# Shaping a nanobody against a cobalamin-binding domain

The target, from a bacterial cobalamin (B12)-binding domain-containing protein: MRVLVAKVGLDGHDRGAKVVTQMLREAGMEVTYLGIHQTCEAIVEAAIQEDVDVLGLSSLGGGHLVYTRTIIELLREKGAGDTPVVVGGTLPVEDIPALEAMGVRAVFPAGSLMTDIVREIRRLAPGPADPA

The starting nanobody: QVQLQESGGGLVQPGGSLRLSCAASGLTIDDYRASWYRQAPGKERELVATTYPSGSITQYADSVKGRFTISRDNAKNTVSLQMNSLKPEDTAVYYCNLRNPGYYGPEDYWGQGTQVTVSS

Structure prediction before any mutation:
Amino acid sequence: MRVLVAKVGLDGHDRGAKVVTQMLREAGMEVTYLGIHQTCEAIVEAAIQEDVDVLGLSSLGGGHLVYTRTIIELLREKGAGDTPVVVGGTLPVEDIPALEAMGVRAVFPAGSLMTDIVREIRRLAPGPADPA
Amino acid sequence: QVQLQESGGGLVQPGGSLRLSCAASGLTIDDYRASWYRQAPGKERELVATTYPSGSITQYADSVKGRFTISRDNAKNTVSLQMNSLKPEDTAVYYCNLRNPGYYGPEDYWGQGTQVTVSS
Repeated sequence: MRVLVAKVGLDGHDRGAKVVTQMLREAGMEVTYLGIHQTCEAIVEAAIQEDVDVLGLSSLGGGHLVYTRTIIELLREKGAGDTPVVVGGTLPVEDIPALEAMGVRAVFPAGSLMTDIVREIRRLAPGPADPA
Repeated sequence: QVQLQESGGGLVQPGGSLRLSCAASGLTIDDYRASWYRQAPGKERELVATTYPSGSITQYADSVKGRFTISRDNAKNTVSLQMNSLKPEDTAVYYCNLRNPGYYGPEDYWGQGTQVTVSS
């Protein structure tokens, strides 16, 4: 499973995104981390170029609804609209359904357990699933 | 077929308590994010409380923090919402929701809702 992890916009806080990247790699995923201050266009181009199975966006410092919508629209425009997008980080609870309405597949608020994050990301790719 | 059935709603005075329950059939809830939403007349449906799988993180809308507690019992296949110190503003239809990202798109299941009315 290939995962791209990115922070978009002016948010310079990258420790949480680096921790998530490391934990996904330890879970056996192929993770590319783009670093901080990436434009929406750069993130989308990287996701397409790497042919990722999942695009993960880290907290955006208050611009997350706008930047996430832009990324989803760019993915659709470029023929990659079926690429699952997940969003994590510090965000108000009311933004969870707003992100889901844009097409975000999973939202991981700050404090989410890594085991929960790994499990939900794995459900975005084919494979044996544990009985629910 | 999957069904979510809410129960426990009703009429209560301000300051009172209610406990909502959501019984799931046709699936096991273990791997689903479980949530309670509510919708008051003329308003959009809003997320009230959510709990992630496997002893997971809980999140609450600011308007209910300290008053409501979401819990799940995977062995009984139920999700509950304990609602204390109820206010007229909590009057709404409350909906149980189970969500999983799913490979082909999100698996999203909703109950039919249970009415909570807080009035003197």

The site combines a target strand, Ala106 to Pro109, with neighbouring loops and helices. One helical stretch offers Val93, Ile96, Pro97 and acidic Glu100; another presents the mixed charges of Asp116, Arg119, Glu120 and Arg123. The nanobody meets them with its three binding loops, CDR1 to CDR3, and framework Leu47.

Residues are numbered sequentially along each chain, without an antibody numbering scheme. Each step is compared with the incumbent, the best design so far. All structures and binding effects are computed, and only experiments could confirm them.

## The tyrosines of CDR3 and CDR2

Problem: What does Y103H, in the binder's CDR3, do?

Solution: Predicted affinity is about the same, and the starting design stays. Tyr103 hydrogen-bonds through its backbone to target Arg105 and Arg123 and rests against Ala125 and Pro126. Histidine keeps the Pro126 contact and bonds to the backbone of Arg123 and Ala125, apparently a fair exchange.

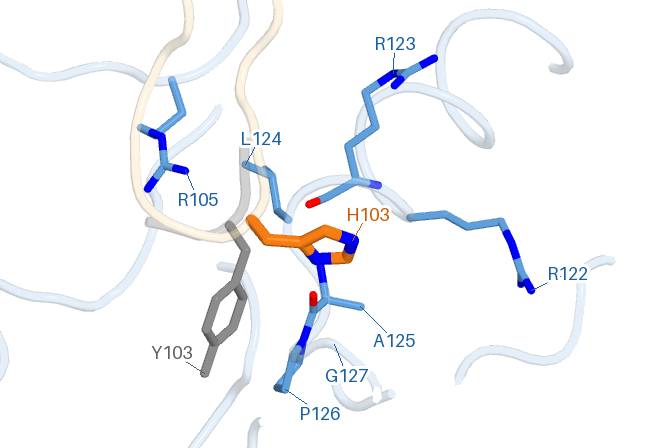
Y103H near target Arg105, Arg123 and Pro126, with the old side chain gray, the new one orange and target residues blue. Dashes in these pictures mark polar contacts in a single prediction; the text goes by what most predictions agree on, which may be fewer bonds.

Problem: How does Y52F, which removes a hydroxyl from CDR2, fare?

Solution: Little change in affinity is expected, so it is not adopted. Phenylalanine loses the hydrogen bond to the backbone of target Val107 but still lies against Pro109, suggesting that the ring matters more than the hydroxyl. Nearby, binder Asp31 trades its Arg119 salt bridge for a backbone hydrogen bond to Arg123.

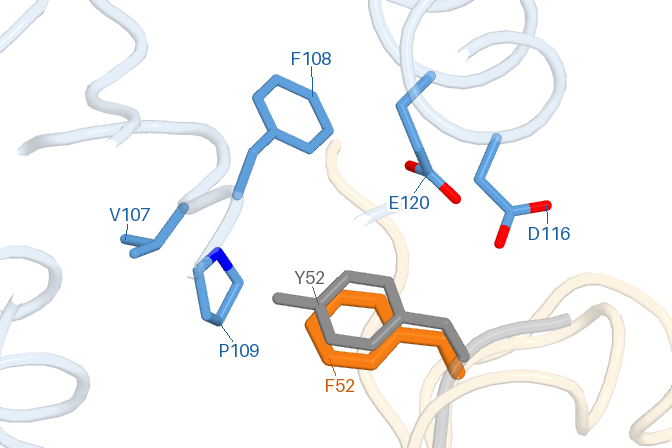
Y52F beside target Val107, Phe108 and Pro109.

Problem: What follows from Y52Q/N100D, in CDR2 and CDR3?

Solution: Predicted affinity decreases, and the pair is dropped. Glutamine removes the ring that meets target Pro109, while aspartate adds a charge where Asn100 touches target Arg123. The variant has no reliable placement, and either substitution could be responsible.

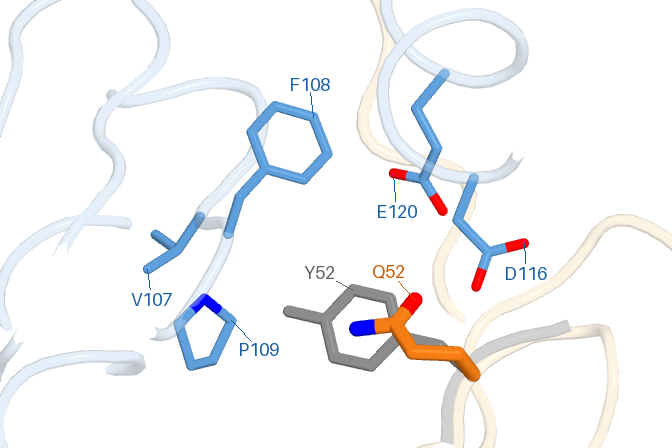
Y52Q near target Val107 and Pro109, with the variant overlaid on the earlier pose.

## CDR3 and the charged helices

Problem: What is the effect of R99Y in CDR3?

Solution: It is expected to reduce affinity and is set aside. Binder Arg99 forms a salt bridge with target Glu100 and a hydrogen bond to the Val104 backbone. Neutral tyrosine cannot supply that charge pairing, which may be why no convincing complex emerges.

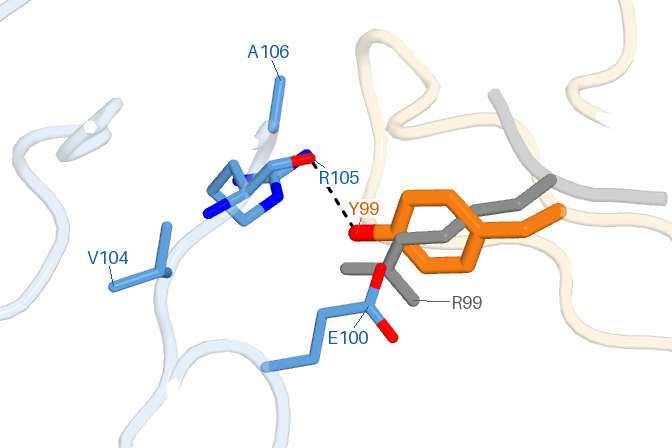
R99Y with target Glu100, Val104 and Arg105.

Problem: How does S54D/P106Y, spanning CDR2 and CDR3, compare?

Solution: This pair is expected to hurt binding and is discarded. Binder Ser54 only grazes target Leu113, Asp116 and Arg119, and binder Pro106 only grazes Arg105. Such light contacts do not explain the result, and the new pose is uncertain. Repulsion from Asp116 or loss of proline's rigidity could contribute.

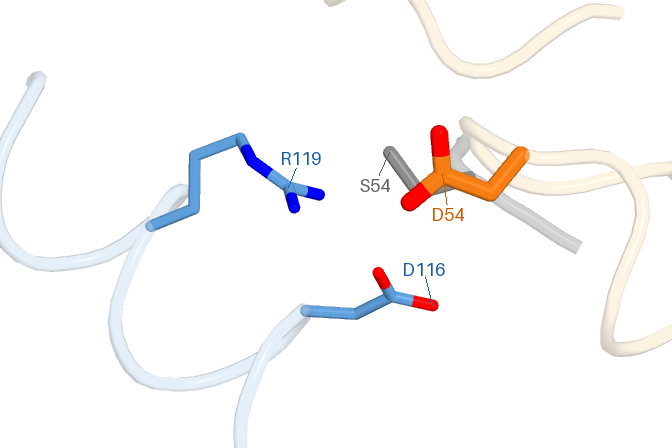
S54D near target Asp116 and Arg119, superimposed on the earlier pose.

Problem: What happens with N100Y in CDR3?

Solution: Predicted affinity decreases, so asparagine stays. Binder Asn100 sits against target Arg123. Aromatic rings often stack well on arginine, yet this variant cannot be positioned with confidence. The loop may depend on asparagine's compact, neutral side chain, though the contacts alone do not show it.

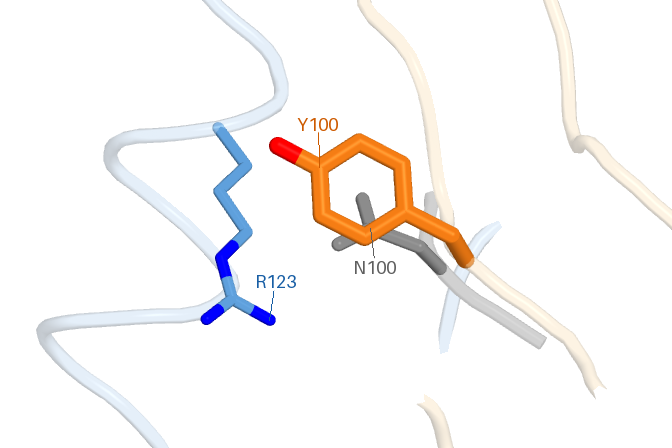
N100Y next to target Arg123.

Problem: And G102D/Y103F, at adjacent CDR3 positions?

Solution: The pair is expected to reduce affinity and is not kept. Both original residues hydrogen-bond to target Arg105 through their backbones. Glycine allows turns that other residues resist, so aspartate may distort the loop. Without a dependable pose or separate variants, the loss of tyrosine's hydroxyl cannot be excluded as a cause.

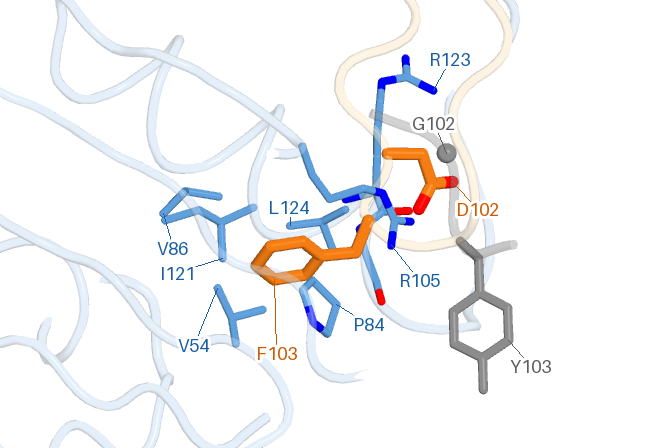
G102D/Y103F near target Arg105, Arg123 and Leu124, laid onto the earlier pose.

## Around target Glu100

Problem: What does R33H do in CDR1?

Solution: Predicted affinity holds roughly level, leaving the incumbent in place. Arg33's salt bridge to target Glu100 gives way to histidine hydrogen bonds with Glu100 and the Arg105 backbone. The binder shifts: its Tyr52 gains Ala106 and Glu120, and Pro53 reaches Arg123, while Asp31 loses contacts with both helix arginines and Leu47 leaves Val93. Gains and losses seem to balance.

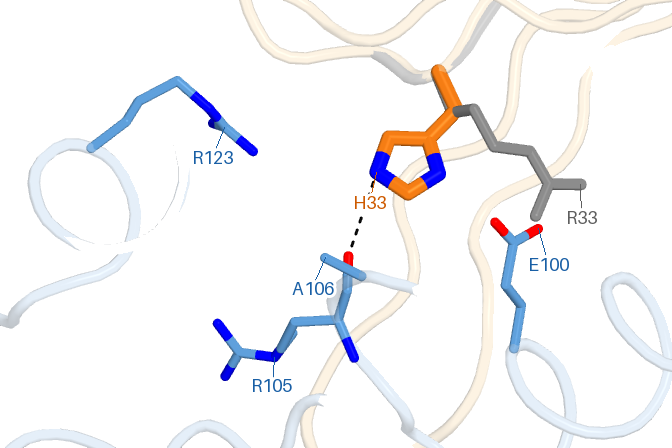
R33H near target Glu100 and Arg105, with the old binder laid onto the new pose.

Problem: How does R99Y/N100M fare in CDR3?

Solution: It is expected to hurt binding, and both original residues stay. The pair removes the charge facing target Glu100 and puts a longer, nonpolar chain in place of the asparagine beside Arg123. No trustworthy pose results. R99Y is unfavorable alone, so methionine's own effect remains unknown.

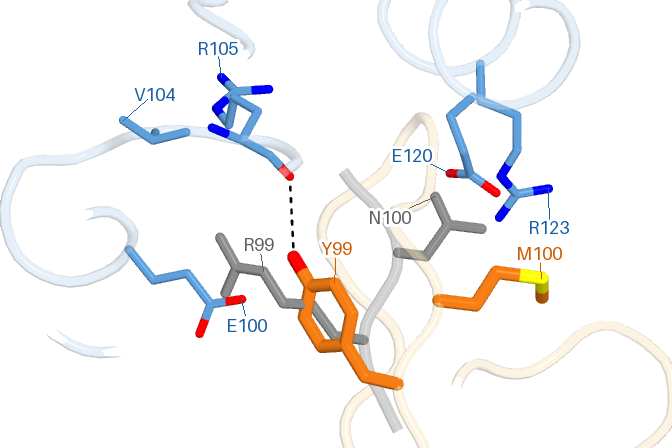
R99Y/N100M with target Glu100, Val104 and Arg123.

## CDR2 and the surface around Pro109

Problem: What comes of I57F in CDR2?

Solution: Predicted affinity increases greatly, and this design becomes the incumbent. Ile57 contacts target Gly111 and Ser112; phenylalanine keeps both and adds Pro109 and Leu113. Its broad ring probably covers this uncharged loop more fully. Binder Pro53 also gains Arg119, and the Ser54 backbone bonds to Asp116, although binder Asp62 now lies near the like charge of target Glu94.

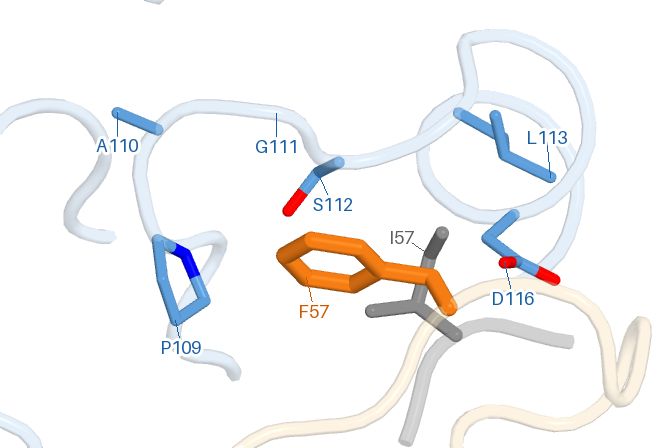
I57F beside target Pro109, Gly111, Ser112 and Leu113.

Problem: With Phe57 in place, what does Y52W do?

Solution: It is expected to enhance affinity and is carried forward. Like tyrosine in the incumbent, tryptophan contacts target Pro109 and Asp116 and bonds to the Val107 backbone. Unchanged partners leave the gain unexplained, though the larger ring may fill the space better. Elsewhere, the Asp62–Glu94 clash of charges disappears, as does a bond from binder Arg99 to the Arg105 backbone.

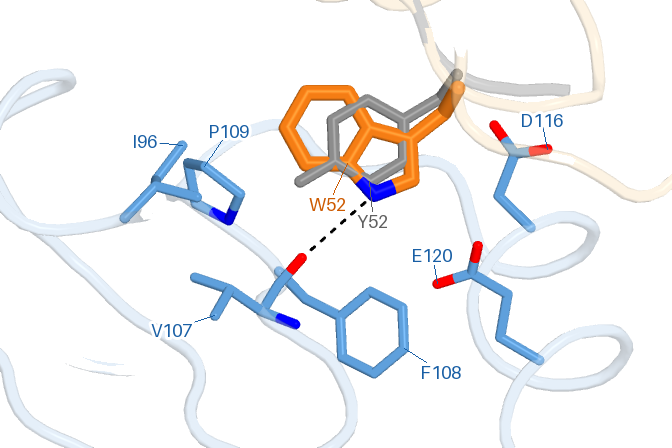
Y52W with target Val107, Pro109 and Asp116.

Problem: What about S56Q/E107D, in CDR2 and CDR3?

Solution: No real change in affinity is predicted, and the incumbent stands. Binder position 56 only brushes target Leu113 with either residue, and neither acid at binder position 107 makes a steady contact. Phe57 loses Leu113 and Tyr103 loses its bond to Arg105, at no evident net cost.

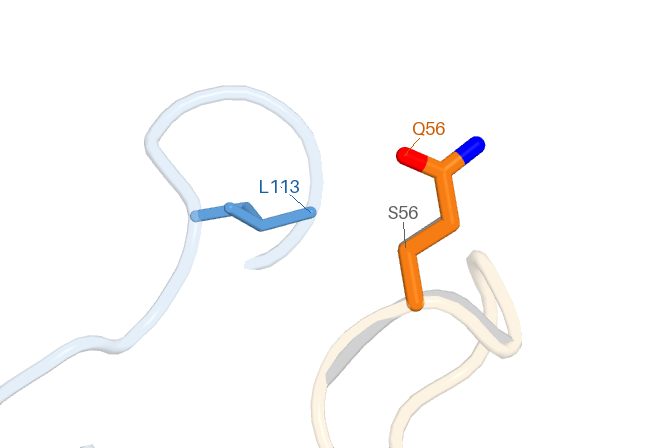
S56Q near target Leu113.

## Facing the Arg119 helix and Glu100

Problem: How does P53K/Y103V, in CDR2 and CDR3, turn out?

Solution: Predicted affinity decreases sharply, so the pair is rejected. Lysine puts a positive charge where Pro53 meets target Arg119. Valine removes the ring from a residue lying along target Leu124, Ala125 and Pro126. Either could matter, and the modelled placement is too doubtful to say which.

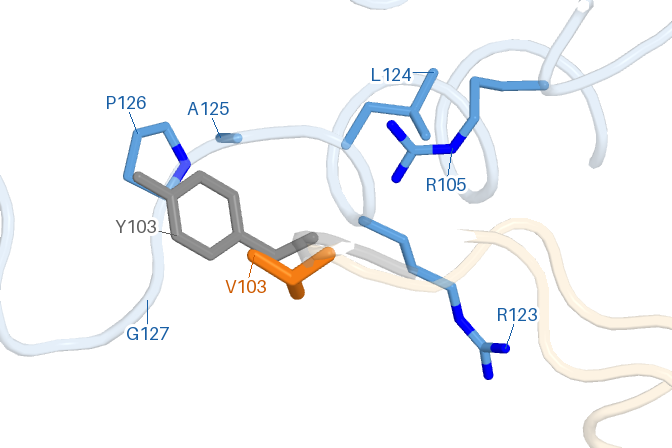
Y103V near target Leu124, Ala125 and Pro126.

Problem: What results from D30F/P53H, in CDR1 and CDR2?

Solution: The pair is expected to help binding and joins the incumbent. Asp30 scarcely reaches target Arg119, whereas Phe30 packs against it. His53 keeps proline's Arg119 contact, adds Asp116 and Glu120, and hydrogen-bonds to Glu120. Together these apparently outweigh losing the Asp31–Arg119 salt bridge and the hydrogen bonds from Trp52 to Val107 and Ser54 to Asp116. Neither substitution can be credited alone.

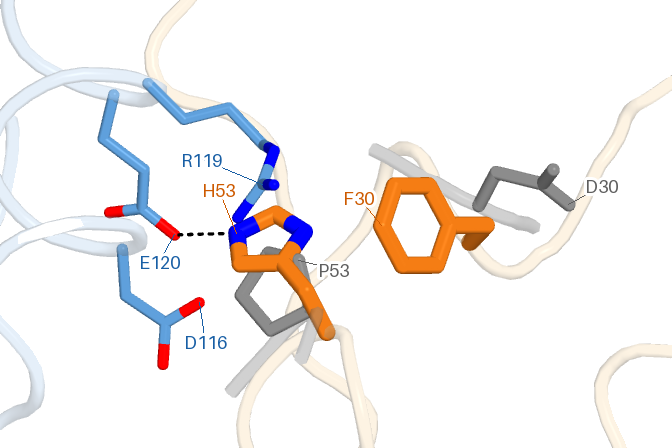
D30F/P53H with target Asp116, Arg119 and Glu120.

Problem: What does R33S do in CDR1?

Solution: It is expected to reduce affinity severely, so Arg33 remains. The salt bridge to target Glu100 is no longer possible, and no well-defined complex is found. Since histidine is tolerated in the starting design, the likely need is a polar side chain that reaches Glu100, and serine is probably too short.

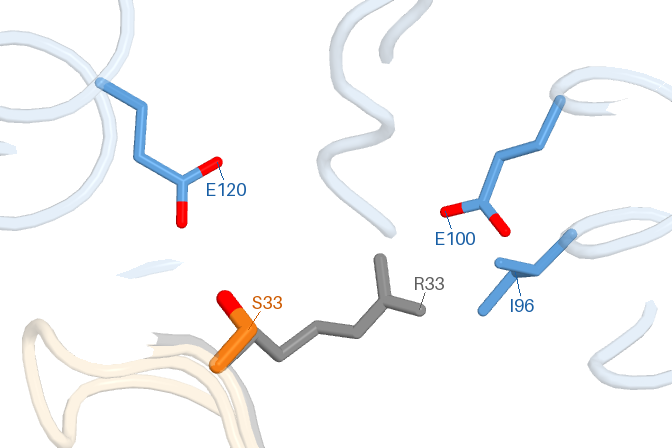
R33S near target Ile96 and Glu100, with the variant placed on the earlier pose.

Problem: What is the effect of H53K in CDR2?

Solution: Predicted affinity decreases steeply, and histidine is retained. His53 fits against target Asp116, Arg119 and Glu120. Lysine might seem suited to the two acids, but its pose is unresolved. Proline and histidine are both compact and largely uncharged, so a long, positive chain may be repelled by Arg119 or fit poorly.

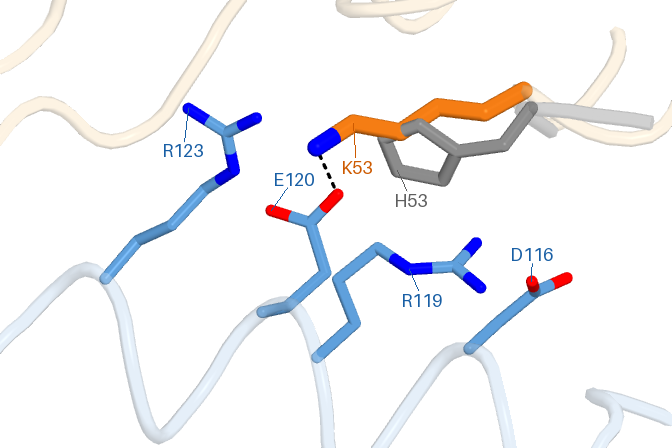
H53K among target Asp116, Arg119, Glu120 and Arg123.

## The assembled interface

The best design carries D30F/Y52W/P53H/I57F. Its predicted affinity is far above that of the start, and its interface is modelled with confidence.

Final sequence: QVQLQESGGGLVQPGGSLRLSCAASGLTIFDYRASWYRQAPGKERELVATTWHSGSFTQYADSVKGRFTISRDNAKNTVSLQMNSLKPEDTAVYYCNLRNPGYYGPEDYWGQGTQVTVSS

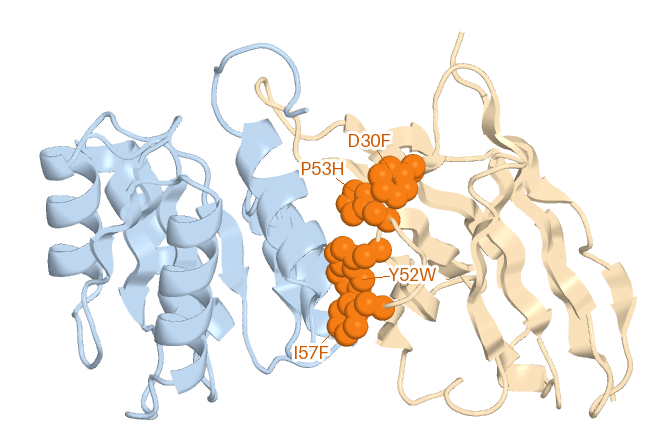
The final complex, with the target pale blue, the binder pale orange and side chains that differ from the start as orange spheres.

## What this target wants

The predictions favor aromatic coverage around target Pro109. Binder Phe57 spreads over the Pro109 to Leu113 loop, with Trp52 also contacting Pro109. Framework Leu47 provides a nonpolar partner for Val93, Ile96 and Pro97.

At target Glu100, they favor keeping binder Arg33 and Arg99, both forming salt bridges. On the mixed-charge helix, they favor Phe30 and His53 as a pair, packing against Arg119 while histidine bonds to Glu120.

In CDR3, they favor retaining Asn100 against target Arg123 and the Pro101–Gly102–Tyr103 segment, whose backbone bonds to Arg105. A ring at 103, tyrosine or histidine, suits target Pro126. Binder Glu107 also pairs with Arg123 in the final model, although its earlier exchange for aspartate, alongside S56Q, makes little difference.

The single substitutions predicted to hurt, and so best avoided, are serine at binder position 33, lysine at 53, and tyrosine at 99 or 100. A ring appears to pay only where it adds coverage without displacing a charge pair or disturbing the CDR3 loop.